Editing a nanobody against a Bifidobacterium EIIA protein

A surface that mixes charged and oily groups poses a chemical problem: a binder must cover the oily parts while compensating any polar group it takes out of water. Here that surface belongs to EIIA 2, of the phosphoenolpyruvate-dependent sugar phosphotransferase system of Bifidobacterium. All structures and binding outcomes below are computed from models, not measured.

Target sequence: MKRLMVWEPALAANDKHTLISSVAESLAQQGVVSFGEQDALVEALVAREDLGNTLIATNTAIPHATCPAVTEGAFVYVKLAEPLLDWSEGAAVDRFVFTVVPEQPSADDGEAVKRFFTSLADDAVLNVFSTGSQESVTQIFQ

Starting nanobody: QVQLVESGGGLVQPGRSLRLSCAASGYTLRGEFVAWYRQAPGKQRELVASIWYGRDPDYADSVKGRFTISRDNGKNTVYLQMNSLKPEDTAVYYCNVAGSGYWGQGTQVTVSS

Co-folded model of the target and the binder:
Amino acid sequence: MKRLMVWEPALAANDKHTLISSVAESLAQQGVVSFGEQDALVEALVAREDLGNTLIATNTAIPHATCPAVTEGAFVYVKLAEPLLDWSEGAAVDRFVFTVVPEQPSADDGEAVKRFFTSLADDAVLNVFSTGSQESVTQIFQ
Amino acid sequence: QVQLVESGGGLVQPGRSLRLSCAASGYTLRGEFVAWYRQAPGKQRELVASIWYGRDPDYADSVKGRFTISRDNGKNTVYLQMNSLKPEDTAVYYCNVAGSGYWGQGTQVTVSS
């Protein structure tokens, strides 16, 4: 399971599609996404979010997808300098934990996803992801 | 729009069985990580069982061999079959889709001693 931290990135535009595309490109550079298949991951993340938004706090989302283009599971934490207003109606979202997995995740990837999702039932963990400093987020993003 | 509704709780004698249901509306449970939690009075919410697409279900040690989590995608519902109930299983049981902030209101299970 790979883990990336993206703190206040320079985005070409401050919108949902630009963020998702930037994350997919970063994952392709890490070898997580098959060369030339970044658009498949973008589509999977958008399609998943369209089934019901993934907000876990007023400013925090956990977008996720299973995608054949993904070769190894990955988490990507993103903190934006300016919130997105087009992620979900009525929300200004500046914190994201992206989770992407292959169609057949390894046992290690599956365990990491379970640990992450179940950790969010702990309000202290949720608060760090939603409001924590870069240092605090890095400490729990292991 | 999105709702999770737990049902199937009740008052039962030790050794009996209950089947809990978590029905979703406005949200598709297929492929999602769904978990049952329970919370007894004065205690923290604890994970009981979880199910995720393409993975074997997982259980807390205290319920292994007695509880079974399952999914019916056709009914958009996740179940918790609870066999050989004990007084220490008394709690409010919640389901959660761990890819969202969605929680049900819970269903009470009381196992009389």

Numbering runs sequentially along each chain rather than following an antibody scheme. Edits are always in the binder, and each candidate is made from and compared with the best design so far.

In CDR1, E32 forms a salt bridge with target R48 and a hydrogen bond with H64. Would E32Q be expected to raise or lower binding? Lower it, most likely. The candidate has no reliable pose, but glutamine keeps roughly the same shape, so the missing charge is the probable cause.

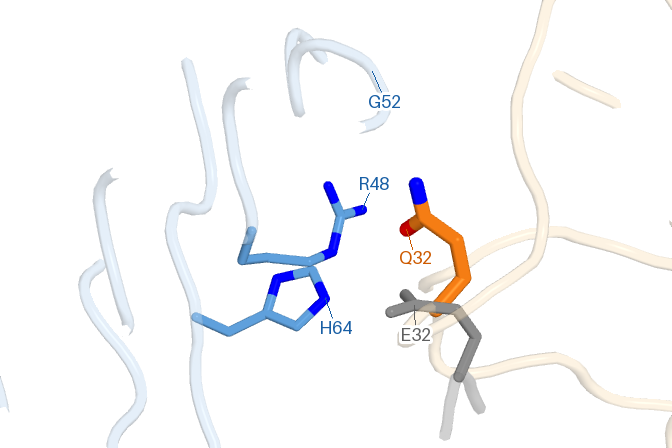
E32Q near target R48, G52 and H64, with the old side chain gray, the new one orange and target residues blue. In every panel, a dashed line is a polar contact in that particular model; the description keeps to bonds found in a majority of the models.

F33 in CDR1 lies against K114, F117 and T118 on a target helix, while S100 in CDR3 grazes L55, I56 and I62. Would F33L with S100N leave predicted binding unaffected? No, it drops sharply, and the placement becomes uncertain. Leucine may cover the helix less well than a ring, though either edit could be responsible.

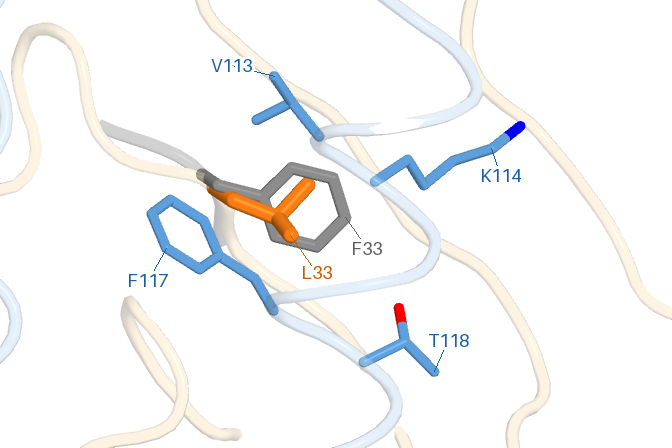
F33L beside target V113, K114, F117 and T118.

G101 in CDR3 makes a backbone hydrogen bond with target L55. Does G101W, together with E32Q at the R48 salt bridge, improve modelled binding? No, it makes it much worse, with no dependable pose. The loss exceeds that of E32Q alone, suggesting that tryptophan adds a cost, perhaps through its bulk.

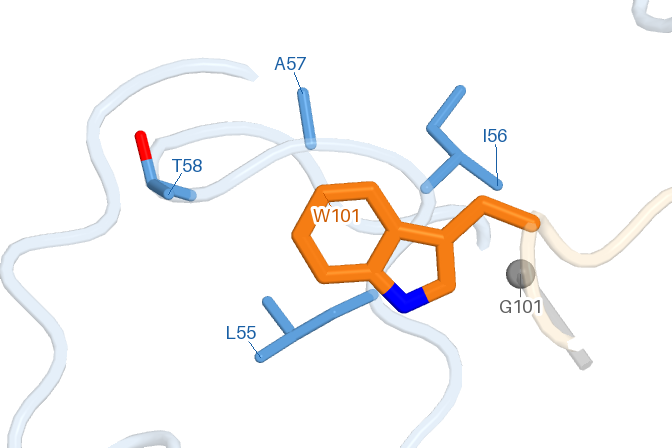
G101W beside target L55, I56, A57 and T58.

In CDR2, S50 and Y53 brush target K114 and E103 respectively, and Y102 in CDR3 hydrogen-bonds to the target's N53 backbone. Do S50N, Y53M and Y102F make a weaker predicted binder? Yes, far weaker. Phenylalanine lacks the bonding hydroxyl, but with three edits and no settled pose the cause stays open.

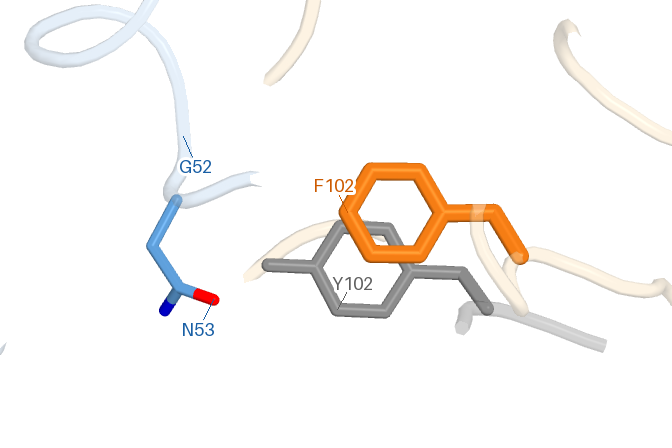
Y102F near target G52 and N53.

Would F33Y, S100I and Y102M be expected to raise or lower binding, given that they alter the ring on target F117, a light touch on I56 and the bond to N53? Lower it, most likely. The model cannot place this candidate with confidence, and the edits' effects cannot be separated.

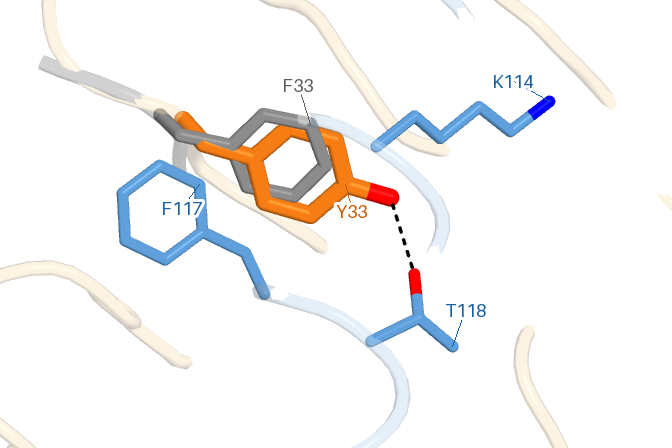
F33Y beside target K114, F117 and T118.

Y27 in CDR1 hydrogen-bonds to target R48 and rests on R48, L51 and G52. Is predicted binding indifferent to Y27H combined with G101D, at the backbone link to L55? No, it falls steeply, and no trustworthy pose emerges. Histidine may fall short of R48, or aspartate may sit poorly beside the oily L55 and I56.

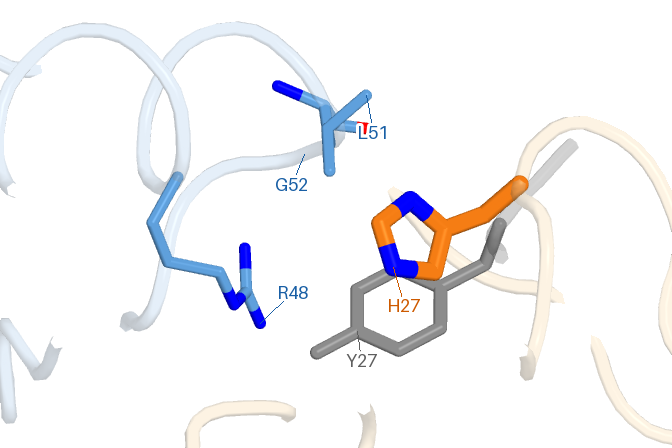
Y27H near target R48, L51 and G52.

Does the modelled binder stick better with Y27E, replacing that same ring on target R48, and Y53H, beside E103? No, binding stays roughly where it was. E27 forms a salt bridge with R48 and touches G52, while H53 only skims T66 and E103. Binder G101 and Y102 lose their hydrogen bonds to the target, which may cancel any gain. The edits are not kept.

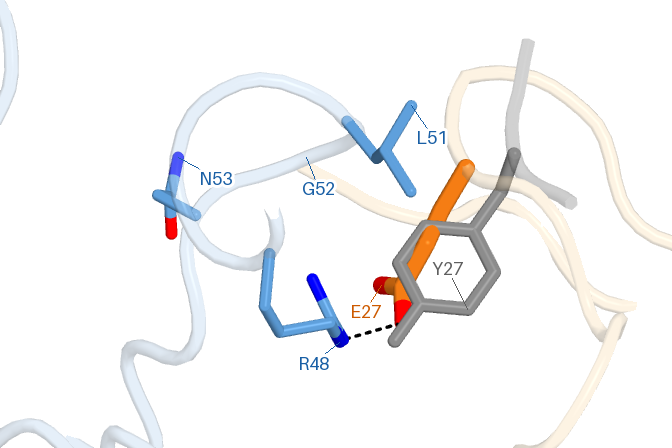
Y27E near target R48, L51, G52 and N53.

G101 holds target L55 through its backbone alone. Does G101L weaken predicted binding? It strengthens it, in fact, and is carried forward. Leucine keeps the backbone bond and settles against L55, I56 and A57, probably burying oily surface that glycine left uncovered. Elsewhere, binder T28 gains contact with target L51, and Y102 loses its bond to N53.

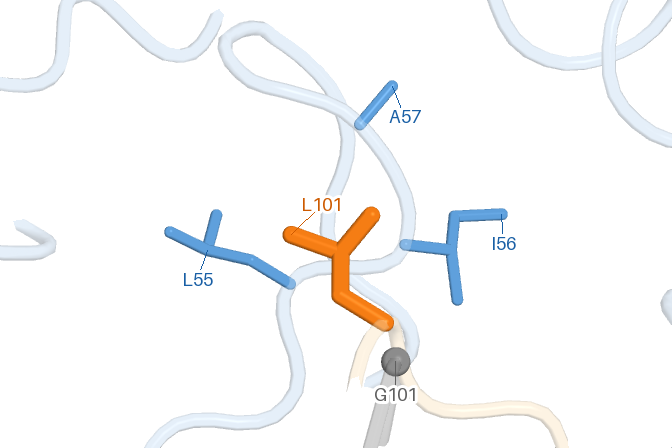
G101L beside target L55, I56 and A57.

R55 in CDR2 leans on target G110. Would R55D be expected to raise or lower binding? Raise it, most likely, so it is kept. Aspartate forms a salt bridge with target K114, a plausible source of the gain in this pose. Binder W52 also reaches K114, and T28 adds a backbone hydrogen bond with target L51.

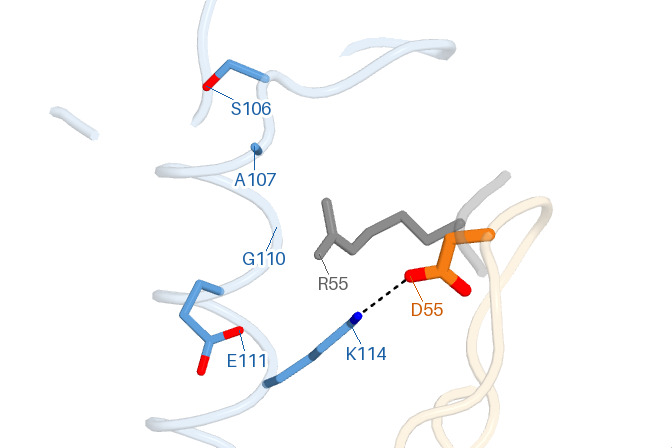
R55D near target S106, A107, G110, E111 and K114.

E32 still engages target R48 and H64, and Y53 lightly meets E103. Would E32K with Y53T leave predicted binding unaffected? No, it drops a long way, and the pose is unresolved. Lysine beside R48 would turn attraction into repulsion, consistent with the E32Q result, although Y53T may contribute.

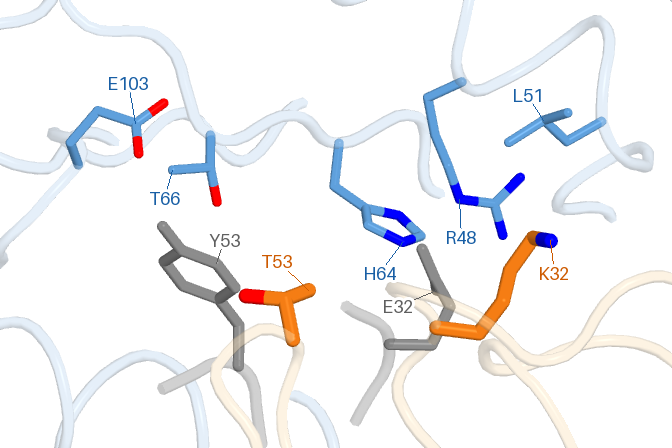
E32K and Y53T near target R48, L51, H64, T66 and E103.

T28 in CDR1 contacts target L51, D55 pairs with K114, and G99 in CDR3 grazes I56. Do T28S, D55E and G99Y improve modelled binding? No, it becomes much worse, with no secure placement. The first two edits are conservative, so crowding by tyrosine is a reasonable but untested suspect.

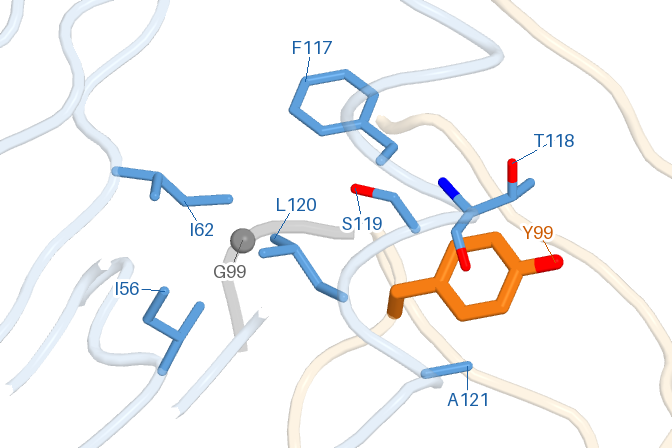
G99Y, laid onto the earlier design's pose, near target I56, I62 and F117 through A121.

G31 in CDR1 has no steady contact, W52 in CDR2 covers target V101, P105, G110, V113 and K114, and D55 pairs with K114. Do G31H, W52Y and D55R make a weaker predicted binder? A stronger one, in fact, and all three are kept. The pose shifts: H31 meets T66, Y52 retains G110, V113 and K114, and R55 lies along A107, G110 and K114 with a salt bridge to E111. Binder Y53 gains a hydrogen bond to target Q104, while T28 leaves L51. No single edit earns the credit, but the charge that suits position 55 seems to depend on its surroundings.

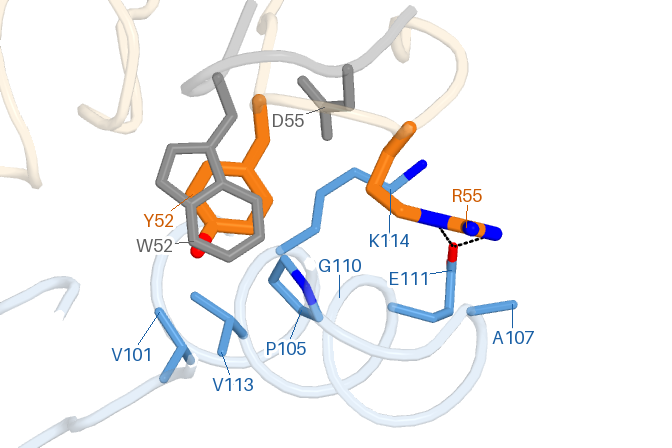
W52Y and D55R near target V101, P105, A107, G110, E111, V113 and K114.

In CDR3, A98 touches target F117, and L101 holds L55, I56 and A57. Would A98L with L101I be expected to raise or lower binding? Lower it, and greatly. L98 adds contact with I62, but I101 loses A57 and the backbone bond to L55, and binder Y53 leaves target Q104. Isoleucine's branch near the backbone, or the extra bulk at 98, may disturb the fit.

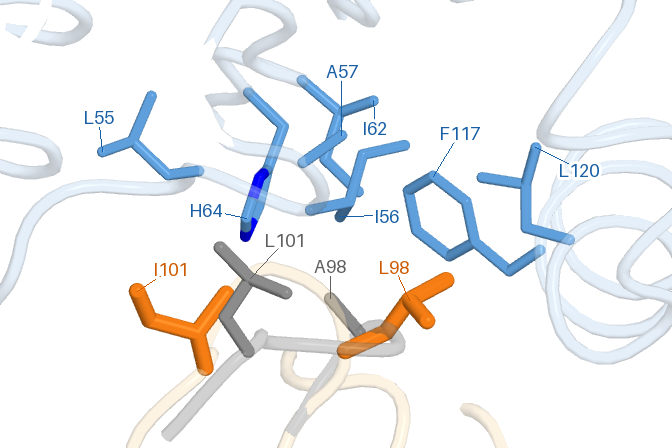
A98L and L101I near target L55, I56, A57, I62, H64, F117 and L120.

Y53 contacts target Q104 and P105, R55 pairs with E111, and S100 brushes L55. Would Y53S, R55D and S100I leave predicted binding unchanged? No, it falls heavily. S53 and I100 make only glancing contacts, and D55 touches G110 without regaining its K114 salt bridge. Binder D58 also ends up near target E111, so lost packing and like-charge repulsion may both matter.

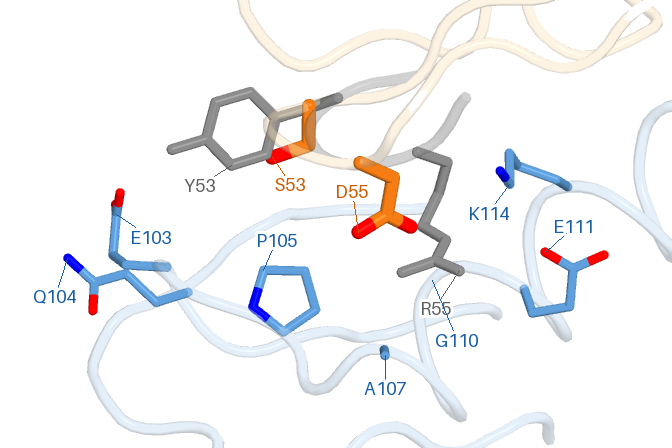
R55D and Y53S near target E103, Q104, P105, A107, G110, E111 and K114.

F33 rests on target K114, F117 and T118, and R55 still pairs with E111. Do F33Y and R55G improve modelled binding? Yes, and both are carried forward. Y33 keeps the packing and adds a hydrogen bond to T118, while G55 scarcely meets the target. Binder Y53 trades Q104 for bonds to target T66 and the P102 backbone, and binder D56 bonds through its backbone to E111. These gains may outweigh losing the salt bridge and L101's backbone bond. F33Y also appeared in a losing combination, so its own share is uncertain.

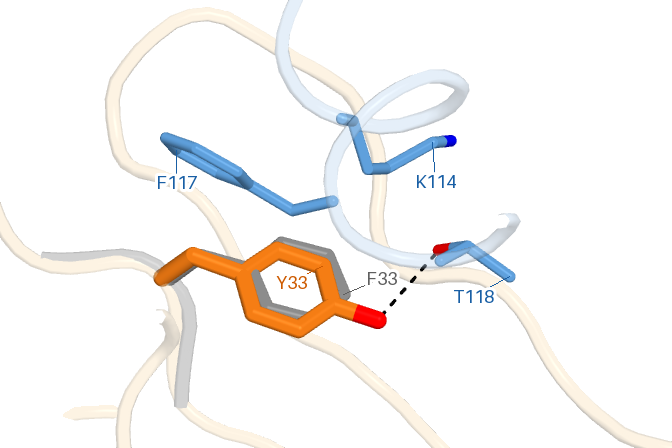
F33Y against target K114, F117 and T118.

S100 makes only faint contact with target L55. Does S100R weaken predicted binding? No, it is about equivalent, and is not kept. Arginine reaches I56, L120 and L126, bonds to the L120 and A121 backbones and pairs with D123. However, binder H31 and D56 lose hydrogen bonds to target E103 and E111, and E32 loses packing against R48. Those losses, plus the cost of immobilizing a long side chain, may offset the gains.

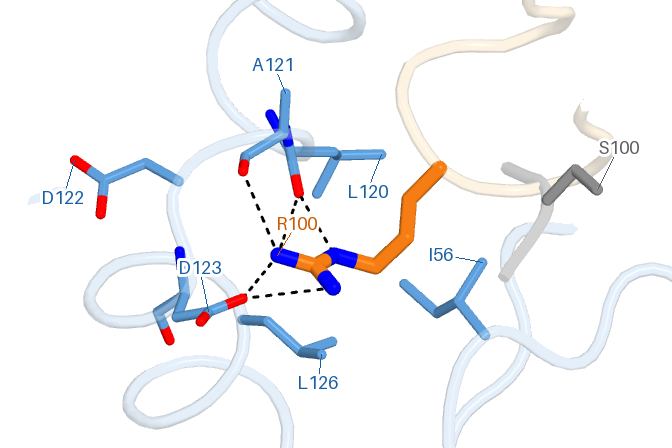
S100R, with the old binder laid onto the new pose, near target I56, L120, A121, D122, D123 and L126.

G26 in CDR1 grazes target L51, and G99 skims N53 through I56 and I62. Would G26K with G99N be expected to raise or lower binding? Raise it, most likely, and both are kept. N99 hydrogen-bonds to the F117 backbone and rests on L120, although binder A98 loses contact with F117. K26 remains peripheral, so the contacts point to asparagine without isolating it.

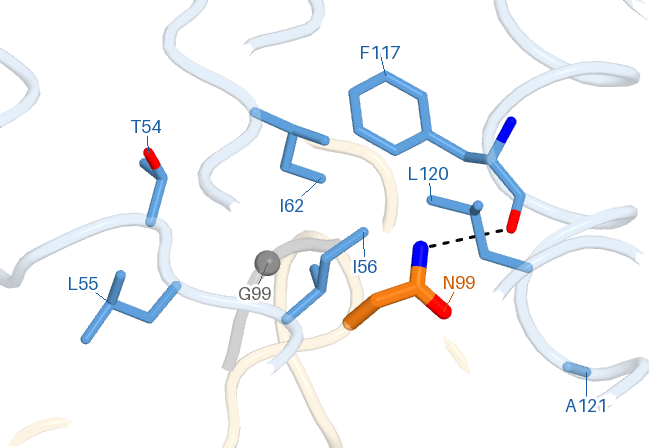
G99N near target T54, L55, I56, I62, F117, L120 and A121.

That candidate is the best overall, with a confidently modelled interface and far better predicted binding than the start. It carries G26K, G31H, F33Y, W52Y, R55G, G99N and G101L.

Final sequence: QVQLVESGGGLVQPGRSLRLSCAASKYTLRHEYVAWYRQAPGKQRELVASIYYGGDPDYADSVKGRFTISRDNGKNTVYLQMNSLKPEDTAVYYCNVANSLYWGQGTQVTVSS

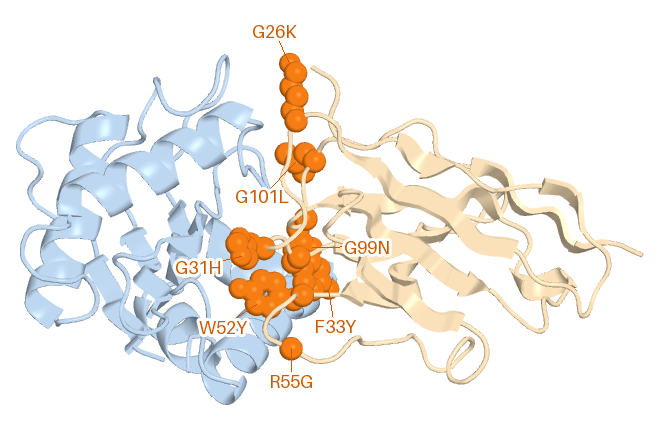
The final complex, with the target pale blue, the binder pale orange and side chains that differ from the start as orange spheres.

The predictions favor an acid at binder position 32, facing target R48 and H64, and leucine at 101 against the oily L55, I56 and A57 loop. These have single-edit support. The favored design also lays tyrosines at 33 and 52 along the target helix from G110 to T118, with binder D58 pairing with K114. Tyrosine at 27 covers target R48 and L51, tyrosine at 53 bonds to T66 and the P102 backbone, and asparagine at 99 bonds to the F117 backbone. Position 55 depends on context, and can give up its charge altogether.

The predictions disfavor neutralizing or reversing the charge at 32. With less certainty, since other edits came along, they also disfavor tryptophan, aspartate or isoleucine at 101, bulky residues at 98 or 99, and small ones at 53. A new salt bridge brings no assured gain in predicted binding when existing contacts are lost along with it.